The target is a family 25 glycosyl transferase from Pseudomonadota.

Target sequence: MGFSIYYTAKRDTPLTPIESQRIDAIAQSFDVIADIERYAHTGKGLNWESFTRYEASRLTGAGVFSGATALPDNKPFAMHKGARHWIGCLNRIHREVLADAKWSVQIEDDALLWDDKHGWHDNASSGLAALWLGCLLSSRFRLFTRSA

Starting minibinder: MVESLPLAKKTFESNGVSIVFLLYRREGELRVLIRAGNPPDGKYEIFKIKNKEDIEKLIEKKEKLIKEYEEKGYDVAELKENAREIIEEVRKLA

Folding the sequences together gives this model.
């Protein structure tokens, strides 16, 4: 079972065409299509998924931007690297286009918090800190949990 | 200019299996990537779409894939719809 990052931004006014184009331009600067093709051809690298931006027909209520993107998970630290990558993308969208929106960003059931200086980050009381530590120590977890 | 964002993405998930259709442009060329299996593993195929014969090969692949999973006992209704929508988009863009 894989992990995904989920994001929604809400506000009372729809996106302008310029705002929508800016969102796409930012997402494009984080694109991973070349990495996906490399993995498909060679098996090398991370098993990236393409960034997902839901079409307007899929948005509900006051939502103006939403999506969900699976994190790579085929190597130690893959989920952490994927999360950092897409958080970077979402930080830019928040700061540059949708700073006035009400946001929700979460990895599975664990909500991220917004900080103007650091961007989206995990709450120390959430399960994400333990998850990241587990990803960091994945081979060491096998040593701890394996009996000889 | 090469467009890196996907033009469409359709995902079917059931019982730990994922089948993704990804429609995109790379180096000016329209392409469809199909990934089928248990994430992060899976079989990848990339179809470069230049003409109607390439579309027919894609249709043959989707039919084979749908039949394969139907024979494995999956409910393929959503998979069929995903494939139909991808082919429809390919025809619009090709």
């Amino acid at each position: 079972m894989g992990f995904s990052i989920y994001y929604t931004a809400k506000r009372d006014t729809p996106l302008t065409p310029i705002e929508s184009q800016r969102i796409d331009a930012i997402a494009q600067s984080f694109d991973v299509i070349a990495d996906i093709e490399r993995y498909a051809h060679t098996g090398k690298g991370l098993n990236w998924e393409s960034f997902t931006r839901y079409e307007a027909s899929r948005l509900t209520g006051a939502g103006v931007f939403s999506g969900a993107t699976a994190l790579p998970d085929n190597k130690p630290f893959a989920m952490h690297k994927g999360a950092r990558h897409w958080i970077g993308c979402l930080n830019r969208i928040h700061r540059e286009v949708l700073a006035d929106a009400k946001w929700s960003v979460q990895i599975e059931d664990d909500a991220l918090l917004w900080d103007d200086k650091h961007g989206w980050h995990d709450n120390a009381s959430s399960g994400l800190a333990a998850l990241w530590l587990g990803c960091l120590l994945s081979s060491r977890f096998r040593l701890f949990t394996r009996s000889a | 200019m090469v467009e890196s964002l996907p033009l469409a993405k359709k995902t079917f998930e059931s019982n730990g299996v994922s089948i993704v259709f990804l429609l995109y442009r790379r180096e000016g060329e329209l392409r469809v990537l199909i990934r089928a299996g248990n994430p992060p593993d899976g079989k990848y195929e990339i179809f470069k779409i230049k003409n109607k014969e390439d579309i027919e090969k894609l249709i043959e692949k989707k039919e084979k894939l749908i039949k394969e999973y139907e024979e494995k006992g999956y409910d393929v209704a959503e998979l069929k719809e995903n494939a139909r929508e991808i082919i429809e988009e390919v025809r619009k863009l090709a």

All structures and outcomes here are computed, not measured.

## Two arginines

What's the verdict on R26K with R35H? Predicted binding is far weaker than for the starting design, which remains our reference. Binder Arg26 and Arg35 form salt bridges with target Glu37 and Glu49, respectively, and Arg26 also touches target Ala34. Lysine keeps the charge while histidine largely loses it, but the variant has no reliable pose to show which matters.

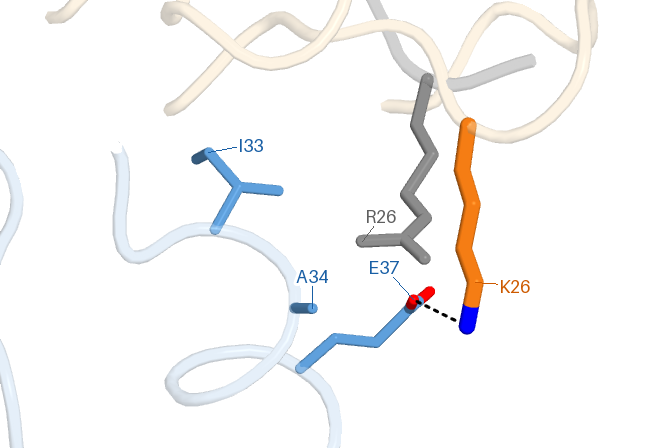
R26K beside target Ile33, Ala34 and Glu37, with the old side chain gray, the new one orange and target residues blue. In every panel, a dashed line is a polar contact in that particular model; the text goes by what most predictions agree on, which may be fewer bonds.

## Positions 24 and 46

How does Y24R with I46G rank against the reference? Far below it in predicted binding. Binder Tyr24 rests against target Ile33 and hydrogen-bonds to Glu37, which binder Ile46 also touches. The variant cannot be placed with confidence, perhaps because both close fits are gone.

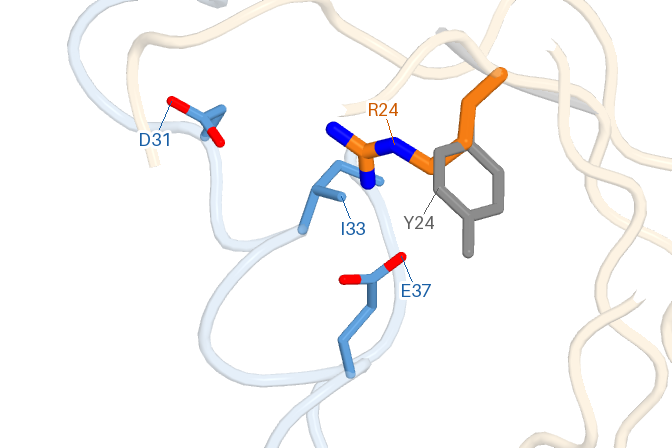
Y24R overlaid on the earlier pose, near target Asp31, Ile33 and Glu37.

## The N-terminus and a helix

Are V2P, L5K and E63D expected to increase affinity? Yes, and this variant becomes the reference. Binder Pro2 meets target Gln28 more fully than valine did, while Lys5 keeps leucine's contact with Gln28 but leaves target Asp24 and Ala27. Position 63 has no lasting contact either way. Elsewhere, binder Ser4 and Pro6 settle against target Ile33, and binder Arg26 against target Glu37. That closer seating may explain the gain, though no single mutation can claim it.

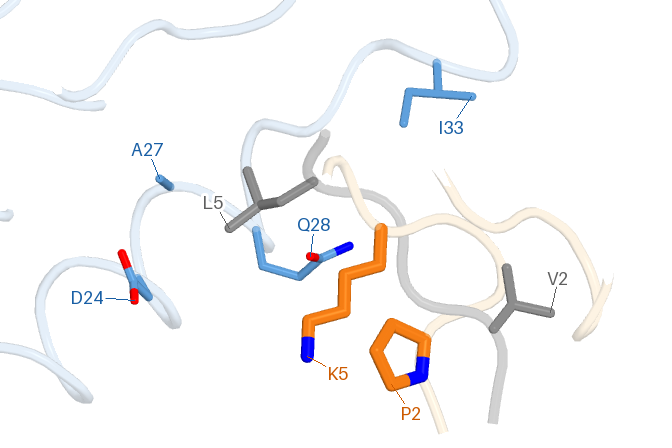
L5K and V2P with target Asp24, Ala27, Gln28 and Ile33.

## Positions 9 and 33

Does the K9F, L33D variant bind more tightly? No, it is predicted to bind far more weakly, with no dependable pose. Binder Lys9 forms a salt bridge with target Glu49 and hydrogen-bonds to target Thr52 and the Ser50 backbone. Phenylalanine's side chain can do none of this. L33D also puts a charge where leucine grazed the target's nonpolar Ile36 and Ala40.

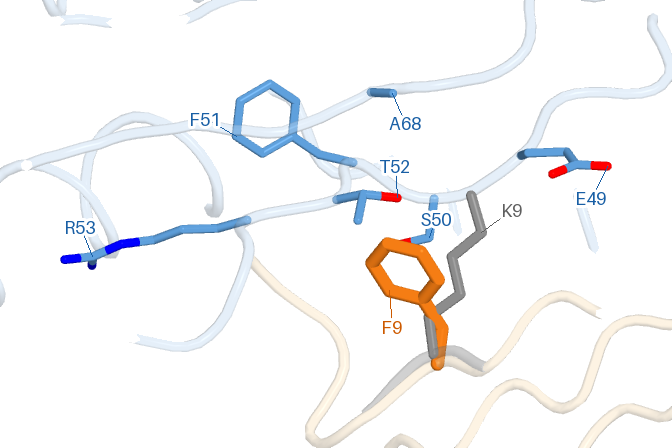
K9F overlaid on the earlier pose, with target residues including Glu49, Ser50 and Thr52.

## Histidine alone at 35

What does R35H alone do to the complex? It greatly weakens predicted binding and leaves the pose uncertain. Histidine is shorter than arginine and mostly neutral, so it probably cannot maintain the salt bridge to target Glu49. This could account for the first variant's result, leaving the effect of R26K unknown.

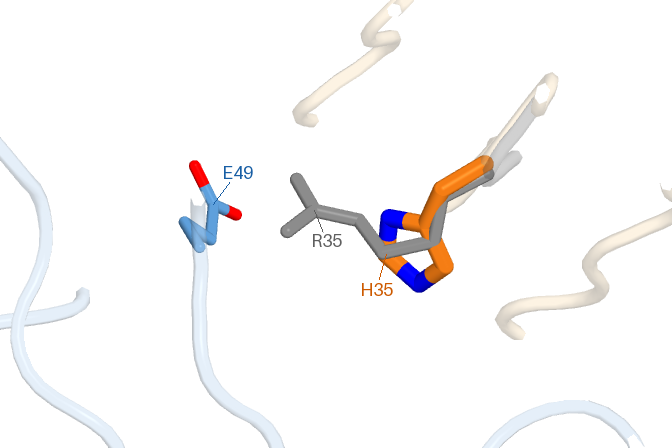
R35H overlaid on the earlier pose, beside target Glu49.

## Isoleucine at 24

What should we expect from Y24I? Probably much poorer binding, as no convincing pose emerges. Isoleucine is hydrophobic but lacks tyrosine's reach and hydroxyl. Nonpolar character alone seems insufficient where the binder both covers target Ile33 and hydrogen-bonds to Glu37.

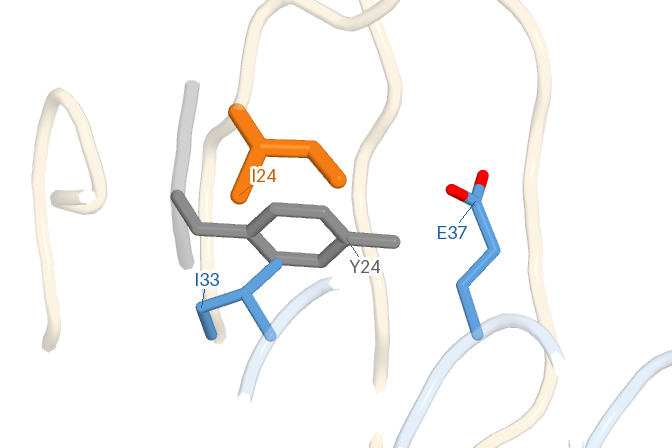
Y24I with target Ile33 and Glu37.

## Positions 40 and 46

What's the verdict on P40D with I46S? Strongly unfavorable for predicted binding. In the reference, binder Pro40 lies against target Asn74, and binder Ile46 against target Glu37 and His41. Small polar replacements may give up that fit, but without a trustworthy pose this is only an inference.

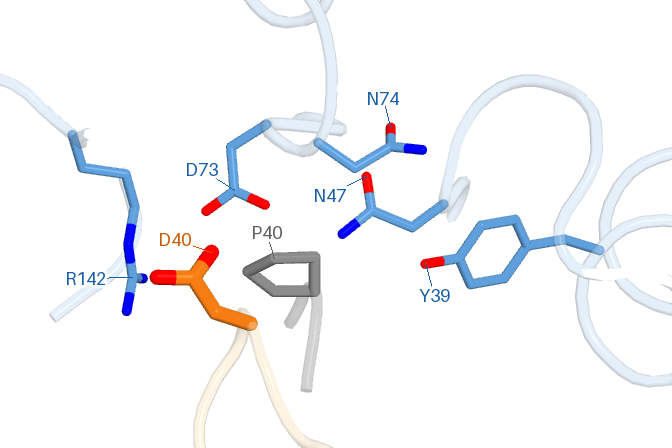
P40D overlaid on the earlier pose, with target residues including Asn47, Asp73 and Asn74.

## Three strand positions

Where does the K9R, V20I, R31Y variant rank? Far below the reference in computed binding, with its placement unresolved. Tyrosine cannot reproduce the salt bridge from binder Arg31 to target Glu37, and a bulkier Arg9 may disturb the bonds lysine makes around target Glu49. Binder Val20 only brushes that glutamate, but its mutation cannot be ruled out.

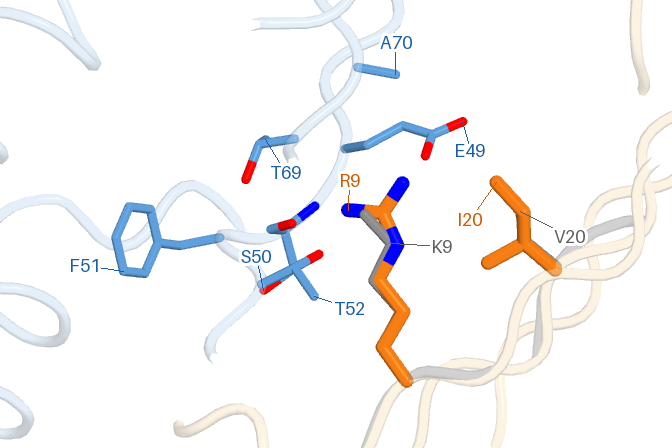
K9R and V20I overlaid on the earlier pose, with target residues including Glu49, Ser50 and Thr52.

## Positions 5, 40 and 44

Are K5T, P40Y and Y44V expected to raise affinity? No, a large drop is expected. All three alter existing contacts: binder Lys5 with target Gln28, Pro40 with target Asn74, and Tyr44 with target Tyr39 and Ala40. Valine may cover too little, or tyrosine may crowd the loop, but there is no reliable model to inspect.

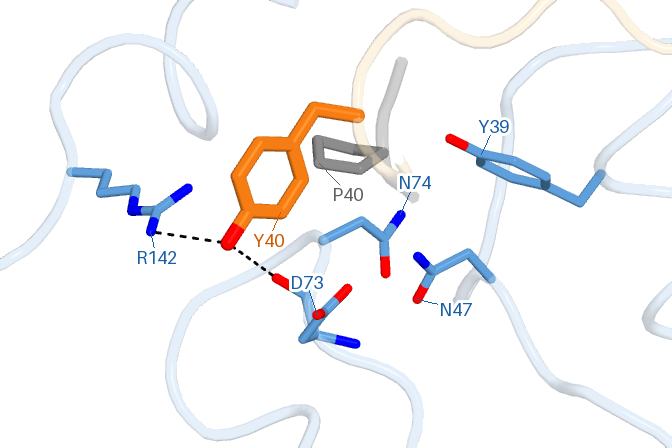
P40Y with target residues including Tyr39, Asp73 and Asn74.

## Positions 9, 26 and 33

Does the K9E, R26Q, L33M variant bind more tightly? No, modelled binding is far weaker, and the pose is in doubt. Binder Glu9 would face the like-charged target Glu49, while binder Gln26 cannot form a salt bridge with target Glu37. These look likelier causes than the mild L33M, though none is tested alone.

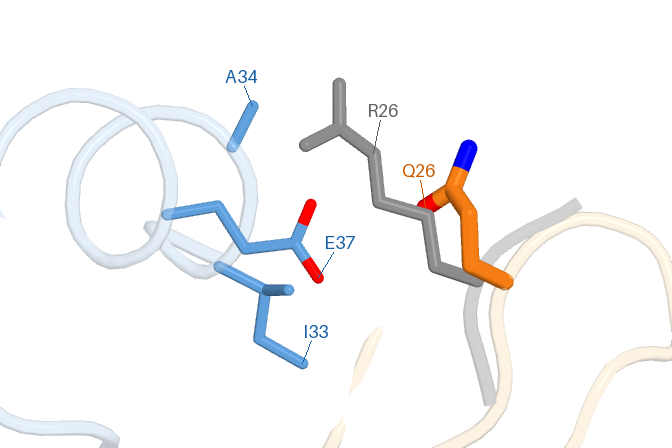
R26Q overlaid on the earlier pose, near target Ile33, Ala34 and Glu37.

## Charges at 31 and 44

What do R31E and Y44R do to the complex? They are predicted to weaken it severely, leaving no clear binding arrangement. R31E would turn attraction to target Glu37 into repulsion. Y44R adds a positive charge, but removes the ring lying against target Tyr39 and Ala40.

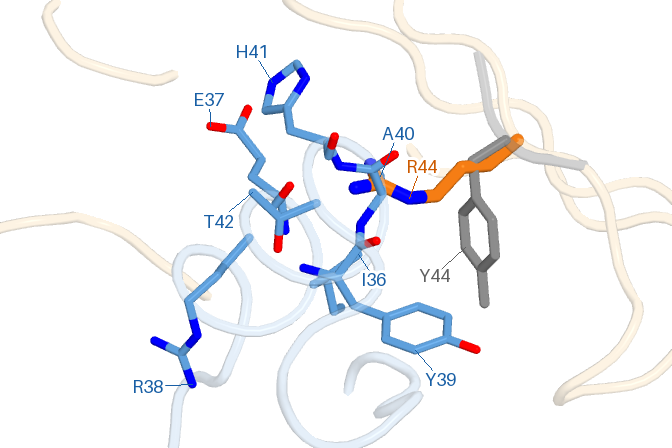
Y44R overlaid on the earlier pose, beside target Ile36 through Thr42.

## Glutamine at 6

What should we expect from P6Q? Probably improved binding, and this variant becomes the reference. Binder Pro6 leaned on target Ile33, whereas Gln6 hydrogen-bonds to target Ser50 and the Phe51 backbone. An amide can pair with a loop's exposed polar groups as proline's ring cannot, which plausibly explains the gain.

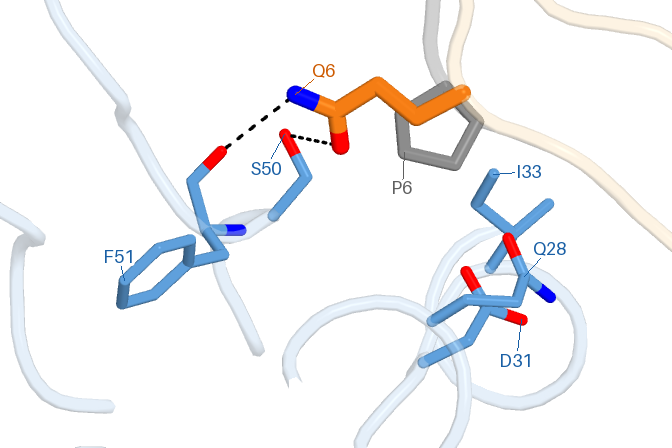
P6Q with target residues including Ile33, Ser50 and Phe51.

## Positions 11 and 39

What's the verdict on T11K with P39I? Predicted binding is stronger, so both join the reference. Binder Thr11 had no consistent partner, but Lys11 lies along target Glu49 and forms a salt bridge with it. Binder Pro39 touched target Asn47, while Ile39 only skims target Gly2, Ala70 and Asp73, and binder Asp41 gains a hydrogen bond to Asn47. Either new polar contact could help, so the credit goes to the pair.

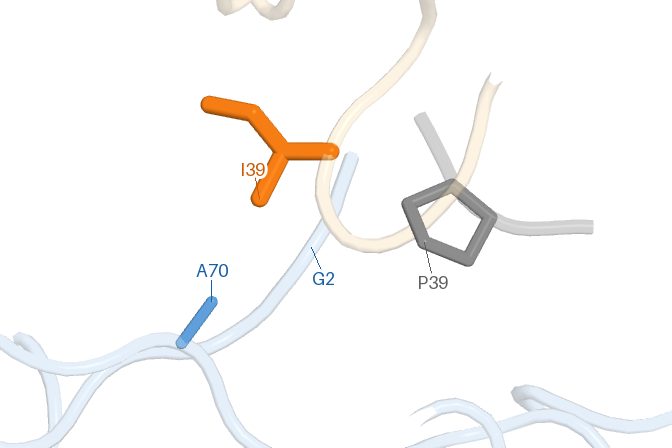
P39I near target Gly2 and Ala70, with the old binder overlaid on the new pose.

## Positions 3 and 22

How does E3Q with L22Y rank? Below the reference in predicted binding. Position 3 has no steady contact in either form. Binder Tyr22 keeps leucine's contacts with target Ile33 and Ser50, adding Ile36 and a hydrogen bond to the Ser50 backbone. Binder Leu33 also meets target Ile36. However, binder Ser4 loses target Ile33, Gln6 loses its bond to target Phe51, and Arg26 loses target Ala34. The larger ring may gain contacts at its neighbors' expense.

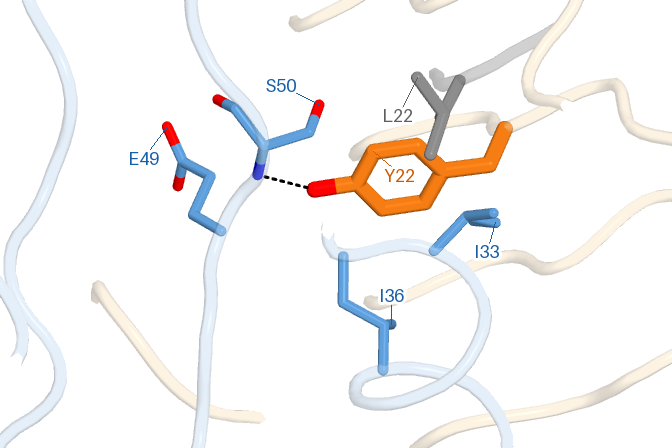
L22Y with target Ile33, Ile36, Glu49 and Ser50.

## Adjacent lysines

Does the K9R, K10E variant bind more tightly? No, predicted binding is far weaker, and the reference stands. Binder Arg9 keeps the salt bridge to target Glu49 and bonds to Ser50 and Thr52, though no longer to the Ser50 backbone. K10E replaces a salt bridge to target Glu55 with like charges at close range. Binder Leu22 also loses target Ile33, and Asp41 its bond to target Asn47. Repulsion is a plausible cause, but K9R may contribute.

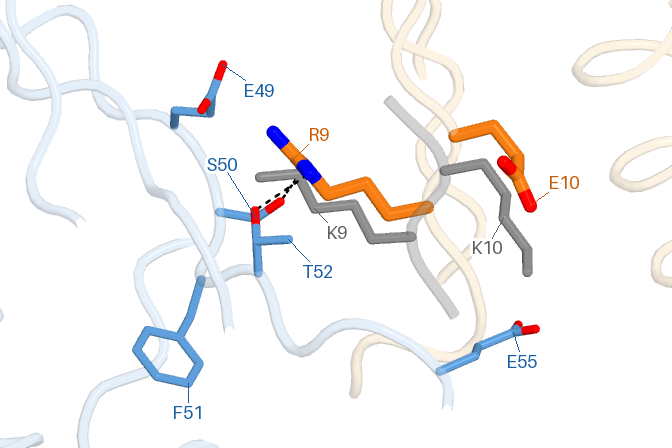
K9R and K10E with target Glu49, Ser50, Phe51, Thr52 and Glu55.

## What this target wants

The best design carries V2P, L5K, P6Q, T11K, P39I and E63D. It has a confidently modelled interface and is predicted to bind far better than the start.

Final sequence: MPESKQLAKKKFESNGVSIVFLLYRREGELRVLIRAGNIPDGKYEIFKIKNKEDIEKLIEKKDKLIKEYEEKGYDVAELKENAREIIEEVRKLA

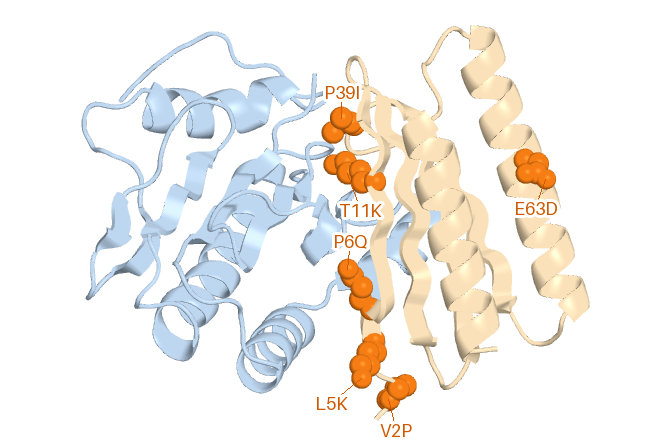
The final complex, with the target pale blue, the binder pale orange and side chains that differ from the start as orange spheres.

The predictions favor positive side chains facing the target's glutamates: binder Lys9, Lys11 and Arg35 at Glu49, Arg26 and Arg31 at Glu37, and Lys10 at Glu55. They also favor hydrogen-bonding partners, with binder Gln6 reaching target Ser50 and Phe51, and binder Asp41 reaching target Tyr39 and Asn47.

Around these bonds, the favored design keeps well-fitted aromatic and nonpolar side chains: binder Leu22 and Tyr24 over target Ile33, Tyr44 against target Tyr39 and Ala40, Ile46 beside target Glu37, and Pro40 now against target Leu71 and Asp73.

The evidence is clearest for binder Gln6, Tyr24 and Arg35, where single mutations isolate the effect. The combined variants suggest avoiding lost salt bridges, acidic residues facing the target's glutamates, smaller side chains at binder positions 44 and 46, and extra bulk at 22.